User: The target is a DUF11 domain-containing protein from Gammaproteobacteria.

Target sequence: MIKKLTLALSLALMSTFVSAEVTLTNSMFEVVTITAADGSTTDQWQKPDKLVPGERVGYQVEVNNQGTEPAADIVIANPIPEHTEYVQDSAKGLGTQIEFSVDNGKTFALPAQLFVEQNGERVQAQAADYTQVRWKLNQPLAAGTSLTVQYIVKIK

Starting nanobody, numbered sequentially along the chain: QVQLQESGGGLVQAGGSLKLSCTASGLVSSIDEMGWFRQIARKKREFVASIIIGTDVTNYLDSVKGRFIISRDDAKNTLYLQMNSLKPEDTAVYYCAALVSPRGGDPDSAPLYWGQGTQVTVSS

Structure prediction before any mutation:
Amino acid sequence: MIKKLTLALSLALMSTFVSAEVTLTNSMFEVVTITAADGSTTDQWQKPDKLVPGERVGYQVEVNNQGTEPAADIVIANPIPEHTEYVQDSAKGLGTQIEFSVDNGKTFALPAQLFVEQNGERVQAQAADYTQVRWKLNQPLAAGTSLTVQYIVKIK
Amino acid sequence: QVQLQESGGGLVQAGGSLKLSCTASGLVSSIDEMGWFRQIARKKREFVASIIIGTDVTNYLDSVKGRFIISRDDAKNTLYLQMNSLKPEDTAVYYCAALVSPRGGDPDSAPLYWGQGTQVTVSS
């Protein structure tokens, strides 16, 4: 029984270490709107230069499984930074379920199921109320592979 | 309103190749991300590959990485899946999917649109 424990050495310890081999890498970008002559717009993601109120910041979050086993039940969770506001509908990641929190990660739900109290009444939360975003992968992440998701915030 | 029409499925020998196409019509400017899913008989649809519009970030199911290549032709509003080194395990109905963002900030989850599917059969 005990050893199963296997010592420190053994690996039983290593099974937790395999779980710890999933890493997250955040990349930060300035997101600017480019308007064409015909009035159409697109977003360009570029190296950050000046990050002042009103500017948009894009995050790309890469989850990487550096281990030797598939990792099931992967959840990517990131804060909506203080002094920023989540840009509505900006979270992307097909192959995941995207949820948000309004209570600093205590609970997560789809936008239609999120509420906040305003003037004593319960009202549906808006993007400005979001405090975190979360992606739950629909399938295990295979050893040696990665998946990247993204979202945008606006500096207040 | 987005409509997706897949084409390019068929019967192919193991080791062969197929290229799937998915043409989008309707409110195509609202599409934020496109991808491919597949459904093996009696199983849930599983994610295969995706591309985020604008940044061109791609993601792949591990078992197809290195064999399948997702790409887009923005001028034609067409998504492709080049499938190489096909295996019998790749036999499935392949569905194109598009994630769209409603303008004005709808608190509901963004709508996900599906094509009708195209059958890919890989014989051994």

Advisor: Every structure and binding outcome here is a computed prediction, not a measurement.

User: Where does E33M, S50F and L99W together stand relative to the starting reference?

Advisor: Behind it in predicted binding, with no reliable placement on the target. In the reference, E33 in CDR1 hydrogen-bonds to the backbone of target G93 and L94, while S50 and L99 border L94. Methionine cannot replace those bonds, and the aromatics may crowd the site.

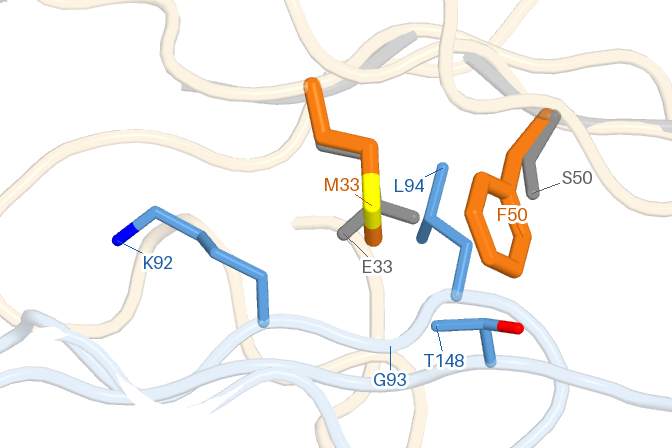
E33M and S50F overlaid on the reference pose near target K92, G93 and L94, with old side chains gray, new ones orange and target residues blue. In every panel, a dashed line is a polar contact in that particular model; a bond that most other predictions lack is treated as absent in the text.

User: After G35L, T55I and S109A, does binding go down?

Advisor: Yes, the predicted binding drops, and the pose is uncertain. T55 in CDR2 rests against target W45 and hydrogen-bonds to Q150, using a hydroxyl that isoleucine lacks. G35L adds bulk near target L94, while S109 has no stable contact to lose.

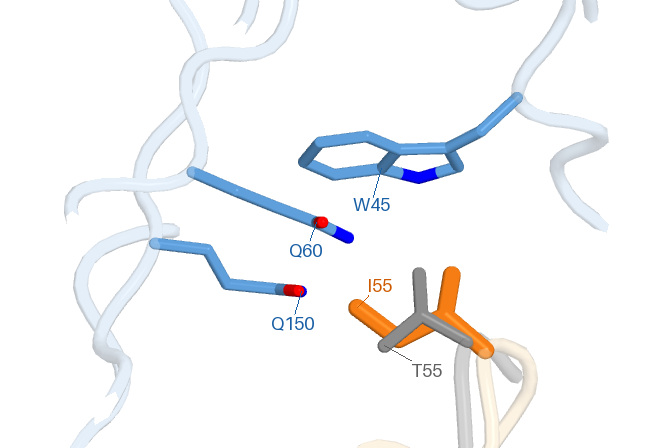
T55I overlaid on the reference pose near target W45, Q60 and Q150.

User: Do I52M, L99A and D106N improve or worsen binding?

Advisor: They greatly improve predicted binding, and this becomes the reference. M52 in CDR2 keeps isoleucine's contacts with target K92 and Q150 and adds V149, perhaps through its longer, flexible side chain. A99 still grazes target L94, and N106 gives up a faint contact with Q88.

Binder D32 loses its salt bridge to target K92, but the backbones of D32 and I53 now hydrogen-bond to that residue, and binder L112 meets target L94. No single mutation can take the credit.

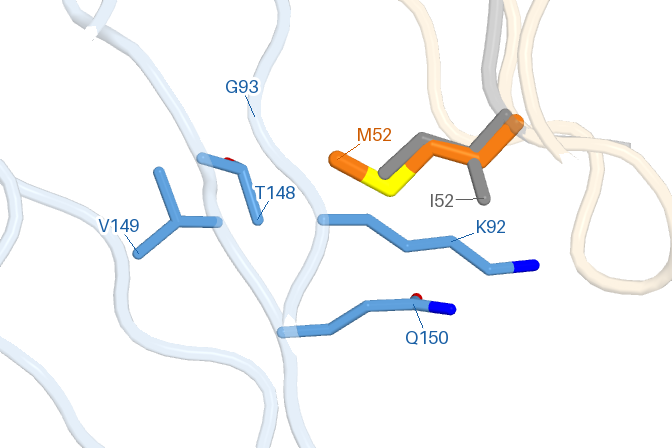
I52M beside target K92, V149 and Q150.

User: In what direction, if any, do D32P and P102A move binding?

Advisor: Downward, in the prediction. P32 still touches target K92 but loses the backbone hydrogen bond, plausibly because proline has no amide hydrogen. A102 in CDR3 retains little of proline's contact with target D89. Binder S101 now meets target D89 and binder D108 bonds to target Y86, apparently without compensating.

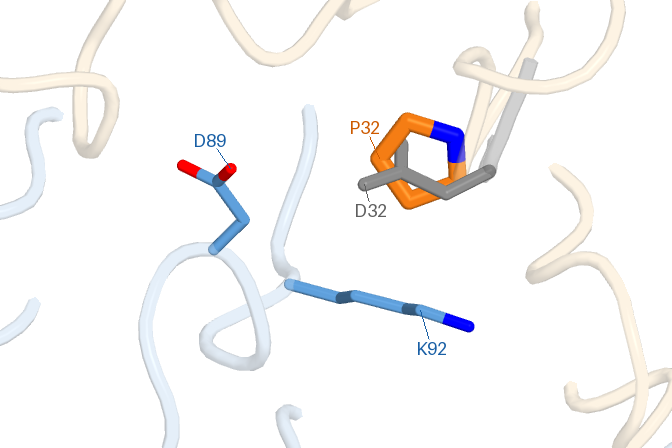
D32P beside target D89 and K92.

User: Where does the E33V, S101T and R103Y variant stand?

Advisor: Far behind the reference in predicted binding, without a dependable pose. Valine cannot reproduce E33's bonds to the target backbone. In CDR3, S101 skims target D89 and R103 bonds to it through its own backbone, so removing R103's positive charge beside that acid may also hurt.

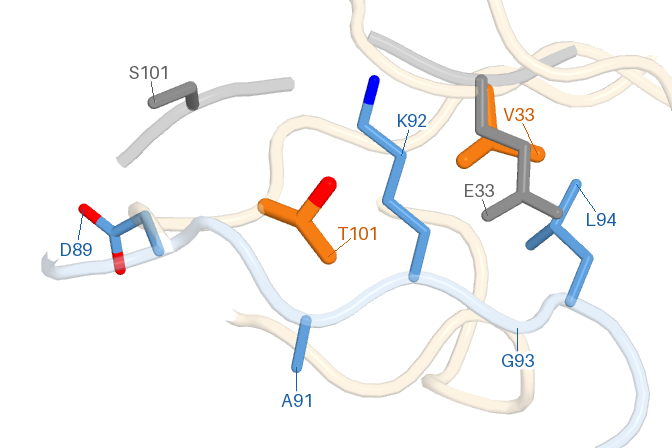
E33V and S101T overlaid on the reference pose near target D89, G93 and L94.

User: Does binding fall with D32G, N59F and N106G?

Advisor: Yes, it is predicted to fall sharply, and the placement is unresolved. N59 in CDR2 lies against target L147 and T148 and hydrogen-bonds to the T148 backbone, which a phenyl ring cannot do. Glycine removes the D32 side chain from beside target K92, while N106 has no lasting contact.

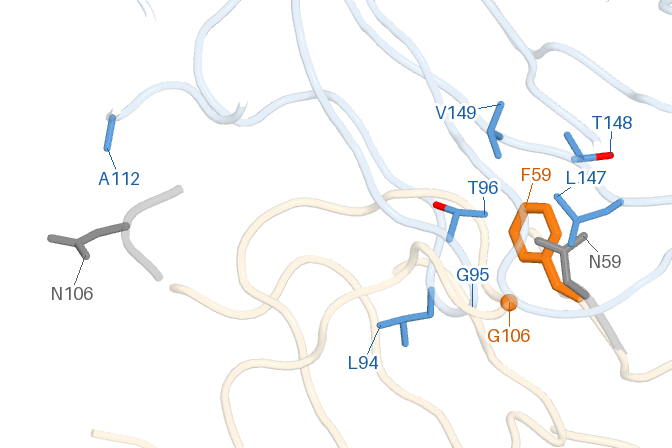
N59F and N106G overlaid on the reference pose, with target A112, L147 and T148.

User: Do D32Q, M34W and V57T help or hurt?

Advisor: They hurt predicted binding. Q32 stays against target K92, W34 only brushes L94, and T57 still meets T148. However, binder positions 32 and 53 lose their backbone bonds to target K92, and T55 trades target Q150 for Q60. Binder V100 gains a bond to target K92 and F37 reaches L94, but the original network seems preferable.

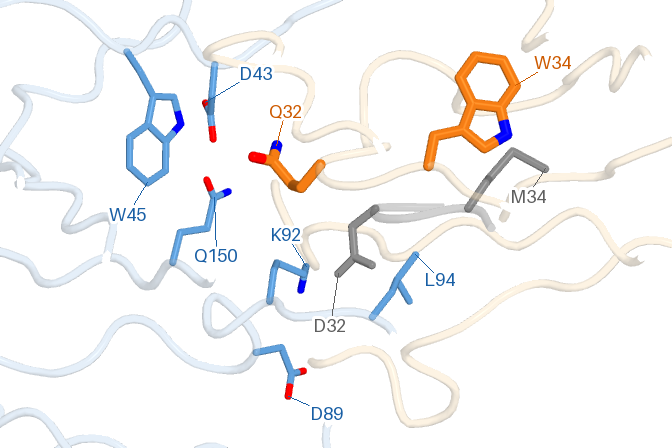
D32Q and M34W, with target D89, K92 and L94.

User: Which way do T55D, G104A and G105A move binding?

Advisor: Down, as modelled, and the binder shifts. D55 hydrogen-bonds to target W45 instead of Q150 and sits against D43, a potentially repulsive neighbor. A104 loses glycine's slight contact with target D89, and A105 meets L110. Despite other new contacts, binder D32 loses its bond to target K92, E33 its packing against G93, and framework F47 its contact with L94.

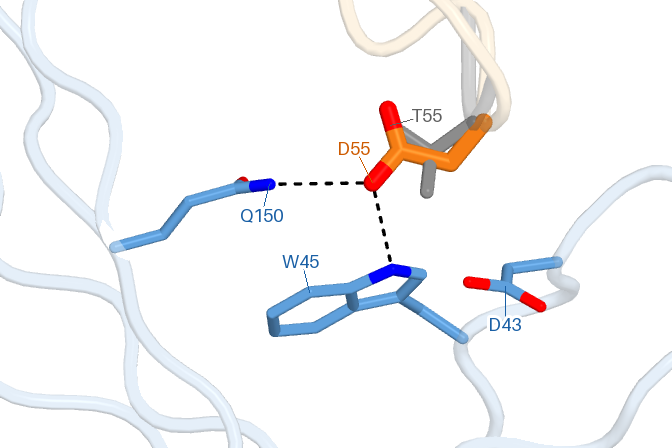
T55D near target D43, W45 and Q150, with the old binder overlaid on the new pose.

User: Where do T55S and V57T leave the design?

Advisor: Behind the reference in predicted binding. S55 keeps both target W45 and the Q150 bond, and T57 keeps T148 while adding a bond to Q60. Yet binder F47 loses target L94 and G95, which may cost more than the extra bond provides.

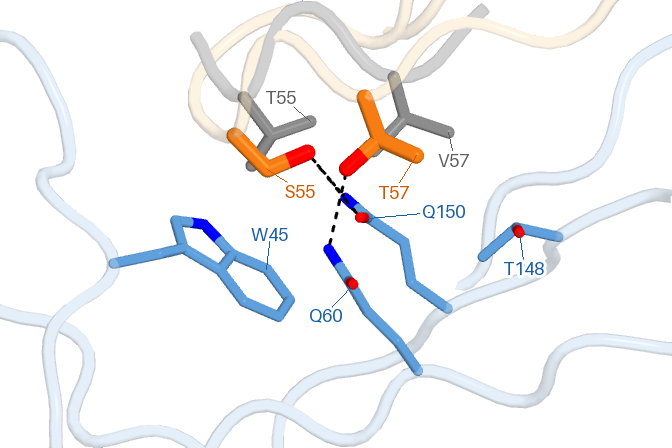
T55S and V57T beside target W45, Q60, T148 and Q150.

User: After D32Q, G35S and G104A, does binding go down?

Advisor: Yes, steeply in the prediction, with no trustworthy pose. D32 contacts target K92, and the glycines lie at the edges of L94 and D89, respectively. D32Q and G104A each allowed a pose earlier, so suspicion falls on the combination or on G35S, at a position where leucine also accompanied a decline.

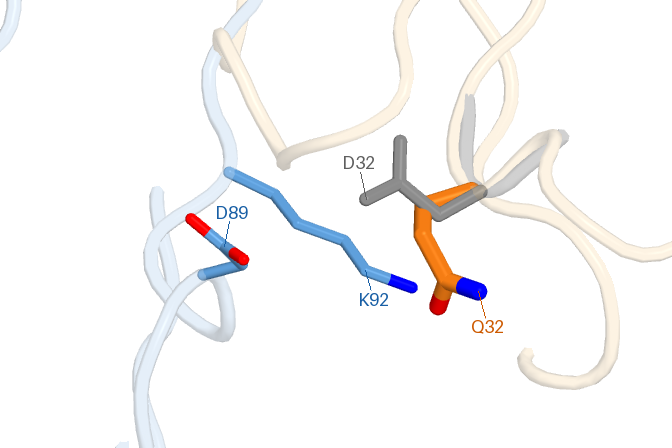
D32Q overlaid on the reference pose near target D89 and K92.

User: Do S50I and M52W improve or worsen binding?

Advisor: They greatly worsen predicted binding, leaving the pose in doubt. S50 touches target L94, and M52 fits against K92, V149 and Q150. Both replacements are bulkier, suggesting limited room even for hydrophobic groups.

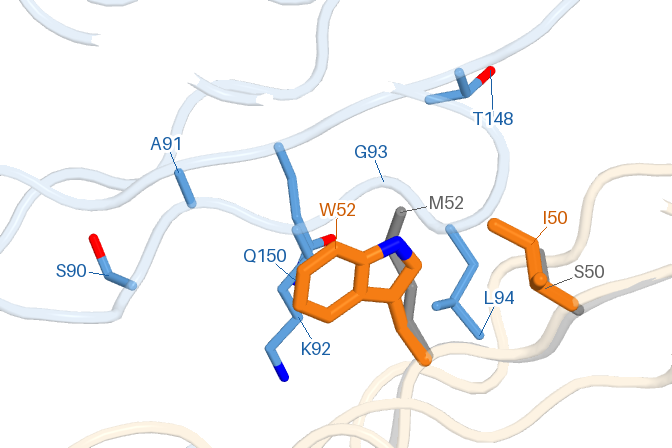
M52W and S50I overlaid on the reference pose near target K92, L94 and Q150.

User: In what direction do D32E and N59K move binding?

Advisor: Far downward, according to the prediction, and no clear pose emerges. Glutamate keeps D32's charge but lengthens the side chain beside target K92. Lysine replaces N59's compact amide with a long, charged chain, probably a poor match for the target backbone at T148.

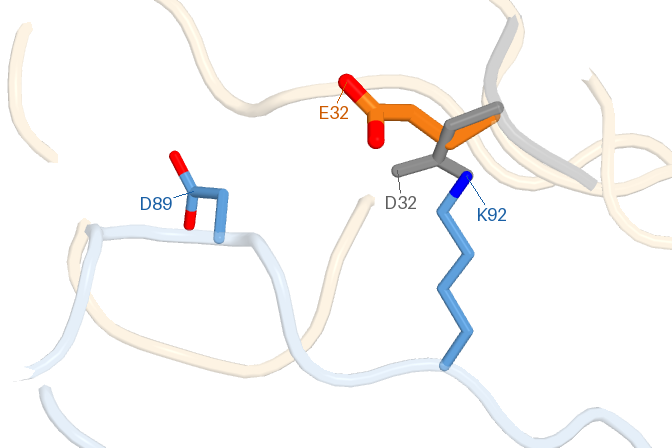
D32E overlaid on the reference pose near target D89 and K92.

User: Where does the G104S and P107A variant stand?

Advisor: Ahead in predicted binding, so it becomes the reference. S104 loses glycine's faint contact with target D89, while A107 just reaches target P111, where proline had no stable contact. These contacts do not explain the gain, though altered CDR3 flexibility might.

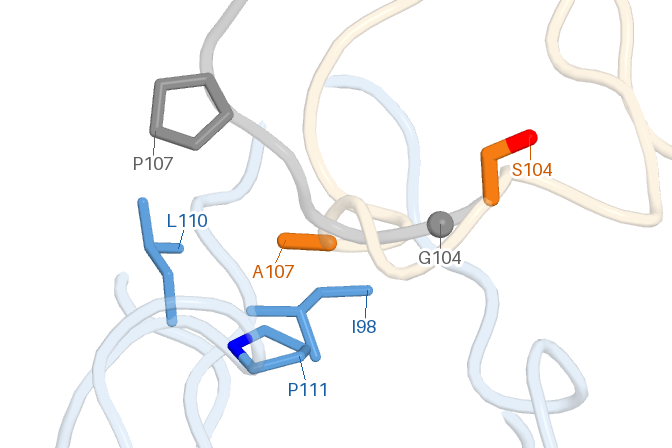
P107A and G104S near target I98, L110 and P111, with the old binder overlaid on the new pose.

User: Does binding drop with D32T, E33V and D108Q?

Advisor: Yes, the predicted drop is large, and the placement is unreliable. D108Q removes a negative charge near target D89, which could be helpful. But D32T alters the contact with target K92, and E33V again removes the side chain that bonds to G93 and L94.

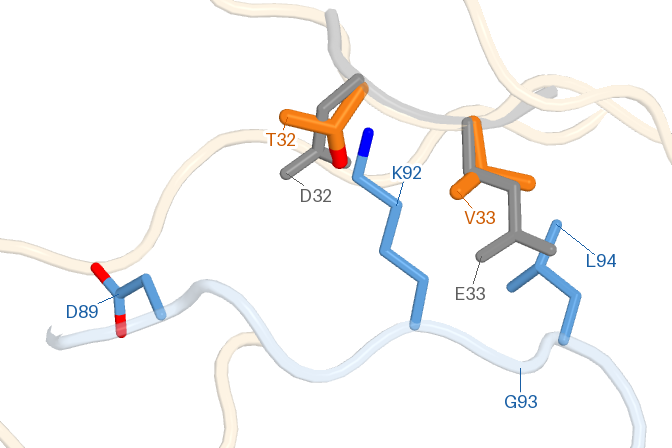
E33V and D32T overlaid on the reference pose near target K92, G93 and L94.

User: Do N59A, S101D and R103L help or hurt?

Advisor: They hurt predicted binding greatly, with no convincing pose. Alanine cannot make N59's bond to target T148. R103 now rests against target D89 and hydrogen-bonds with it, so replacing it while putting an acid at nearby binder position 101 may create repulsion.

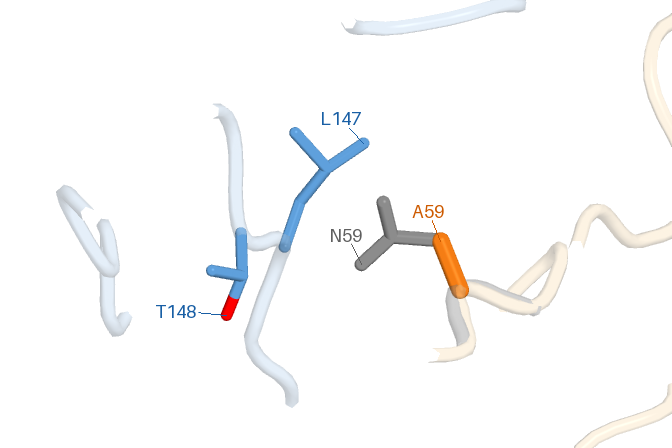
N59A overlaid on the reference pose near target L147 and T148.

User: Which way do V57Y, G105T and N106V move binding?

Advisor: Sharply down in the prediction, with the pose unsettled. Tyrosine may be too large for V57's place against target T148. G105 and N106 only graze target A112 and P111, respectively, but branched replacements could restrict the loop.

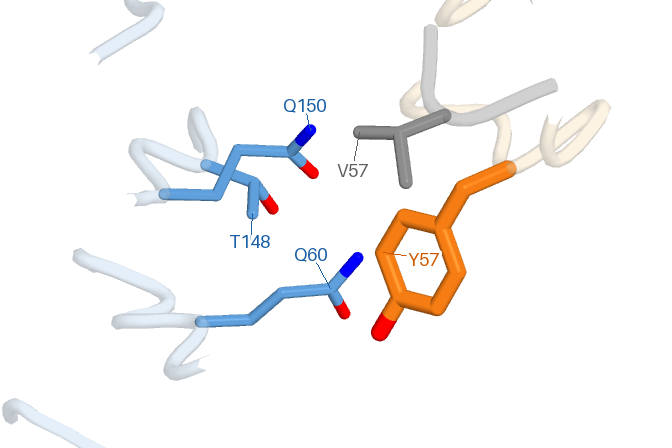
V57Y near target Q60, T148 and Q150.

User: Which design is best overall?

Advisor: The one carrying I52M, L99A, D106N, G104S and P107A. Its predicted binding is far better than the start's, with moderate confidence in the interface.

Final sequence: QVQLQESGGGLVQAGGSLKLSCTASGLVSSIDEMGWFRQIARKKREFVASIMIGTDVTNYLDSVKGRFIISRDDAKNTLYLQMNSLKPEDTAVYYCAAAVSPRSGNADSAPLYWGQGTQVTVSS

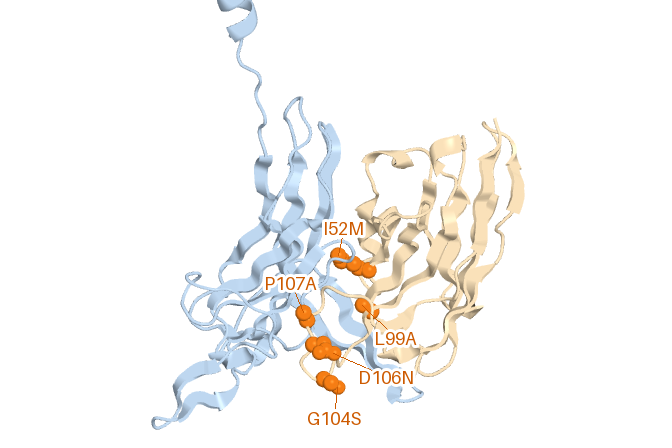
The final complex, with the target pale blue, the binder pale orange and side chains that differ from the start as orange spheres.

User: What does this target want from a binder?

Advisor: The predictions favor a close fit around the target's K92–G95 loop. On the binder, that means E33's carboxylate against the backbone, backbone bonds from D32 and I53, aromatic F47, small S50 and flexible, hydrophobic M52. Along the target's L147–Q150 strand, they favor compact V57 and the hydrogen-bonding side chains of T55 and N59. Binder R103 suits acidic target D89.

They disfavor replacing binder D32, E33 or N59, adding bulk at 35, 50 or 57, placing tryptophan at 52, and introducing acids near target D43 or D89. Because every step combines mutations, these individual preferences remain inferences.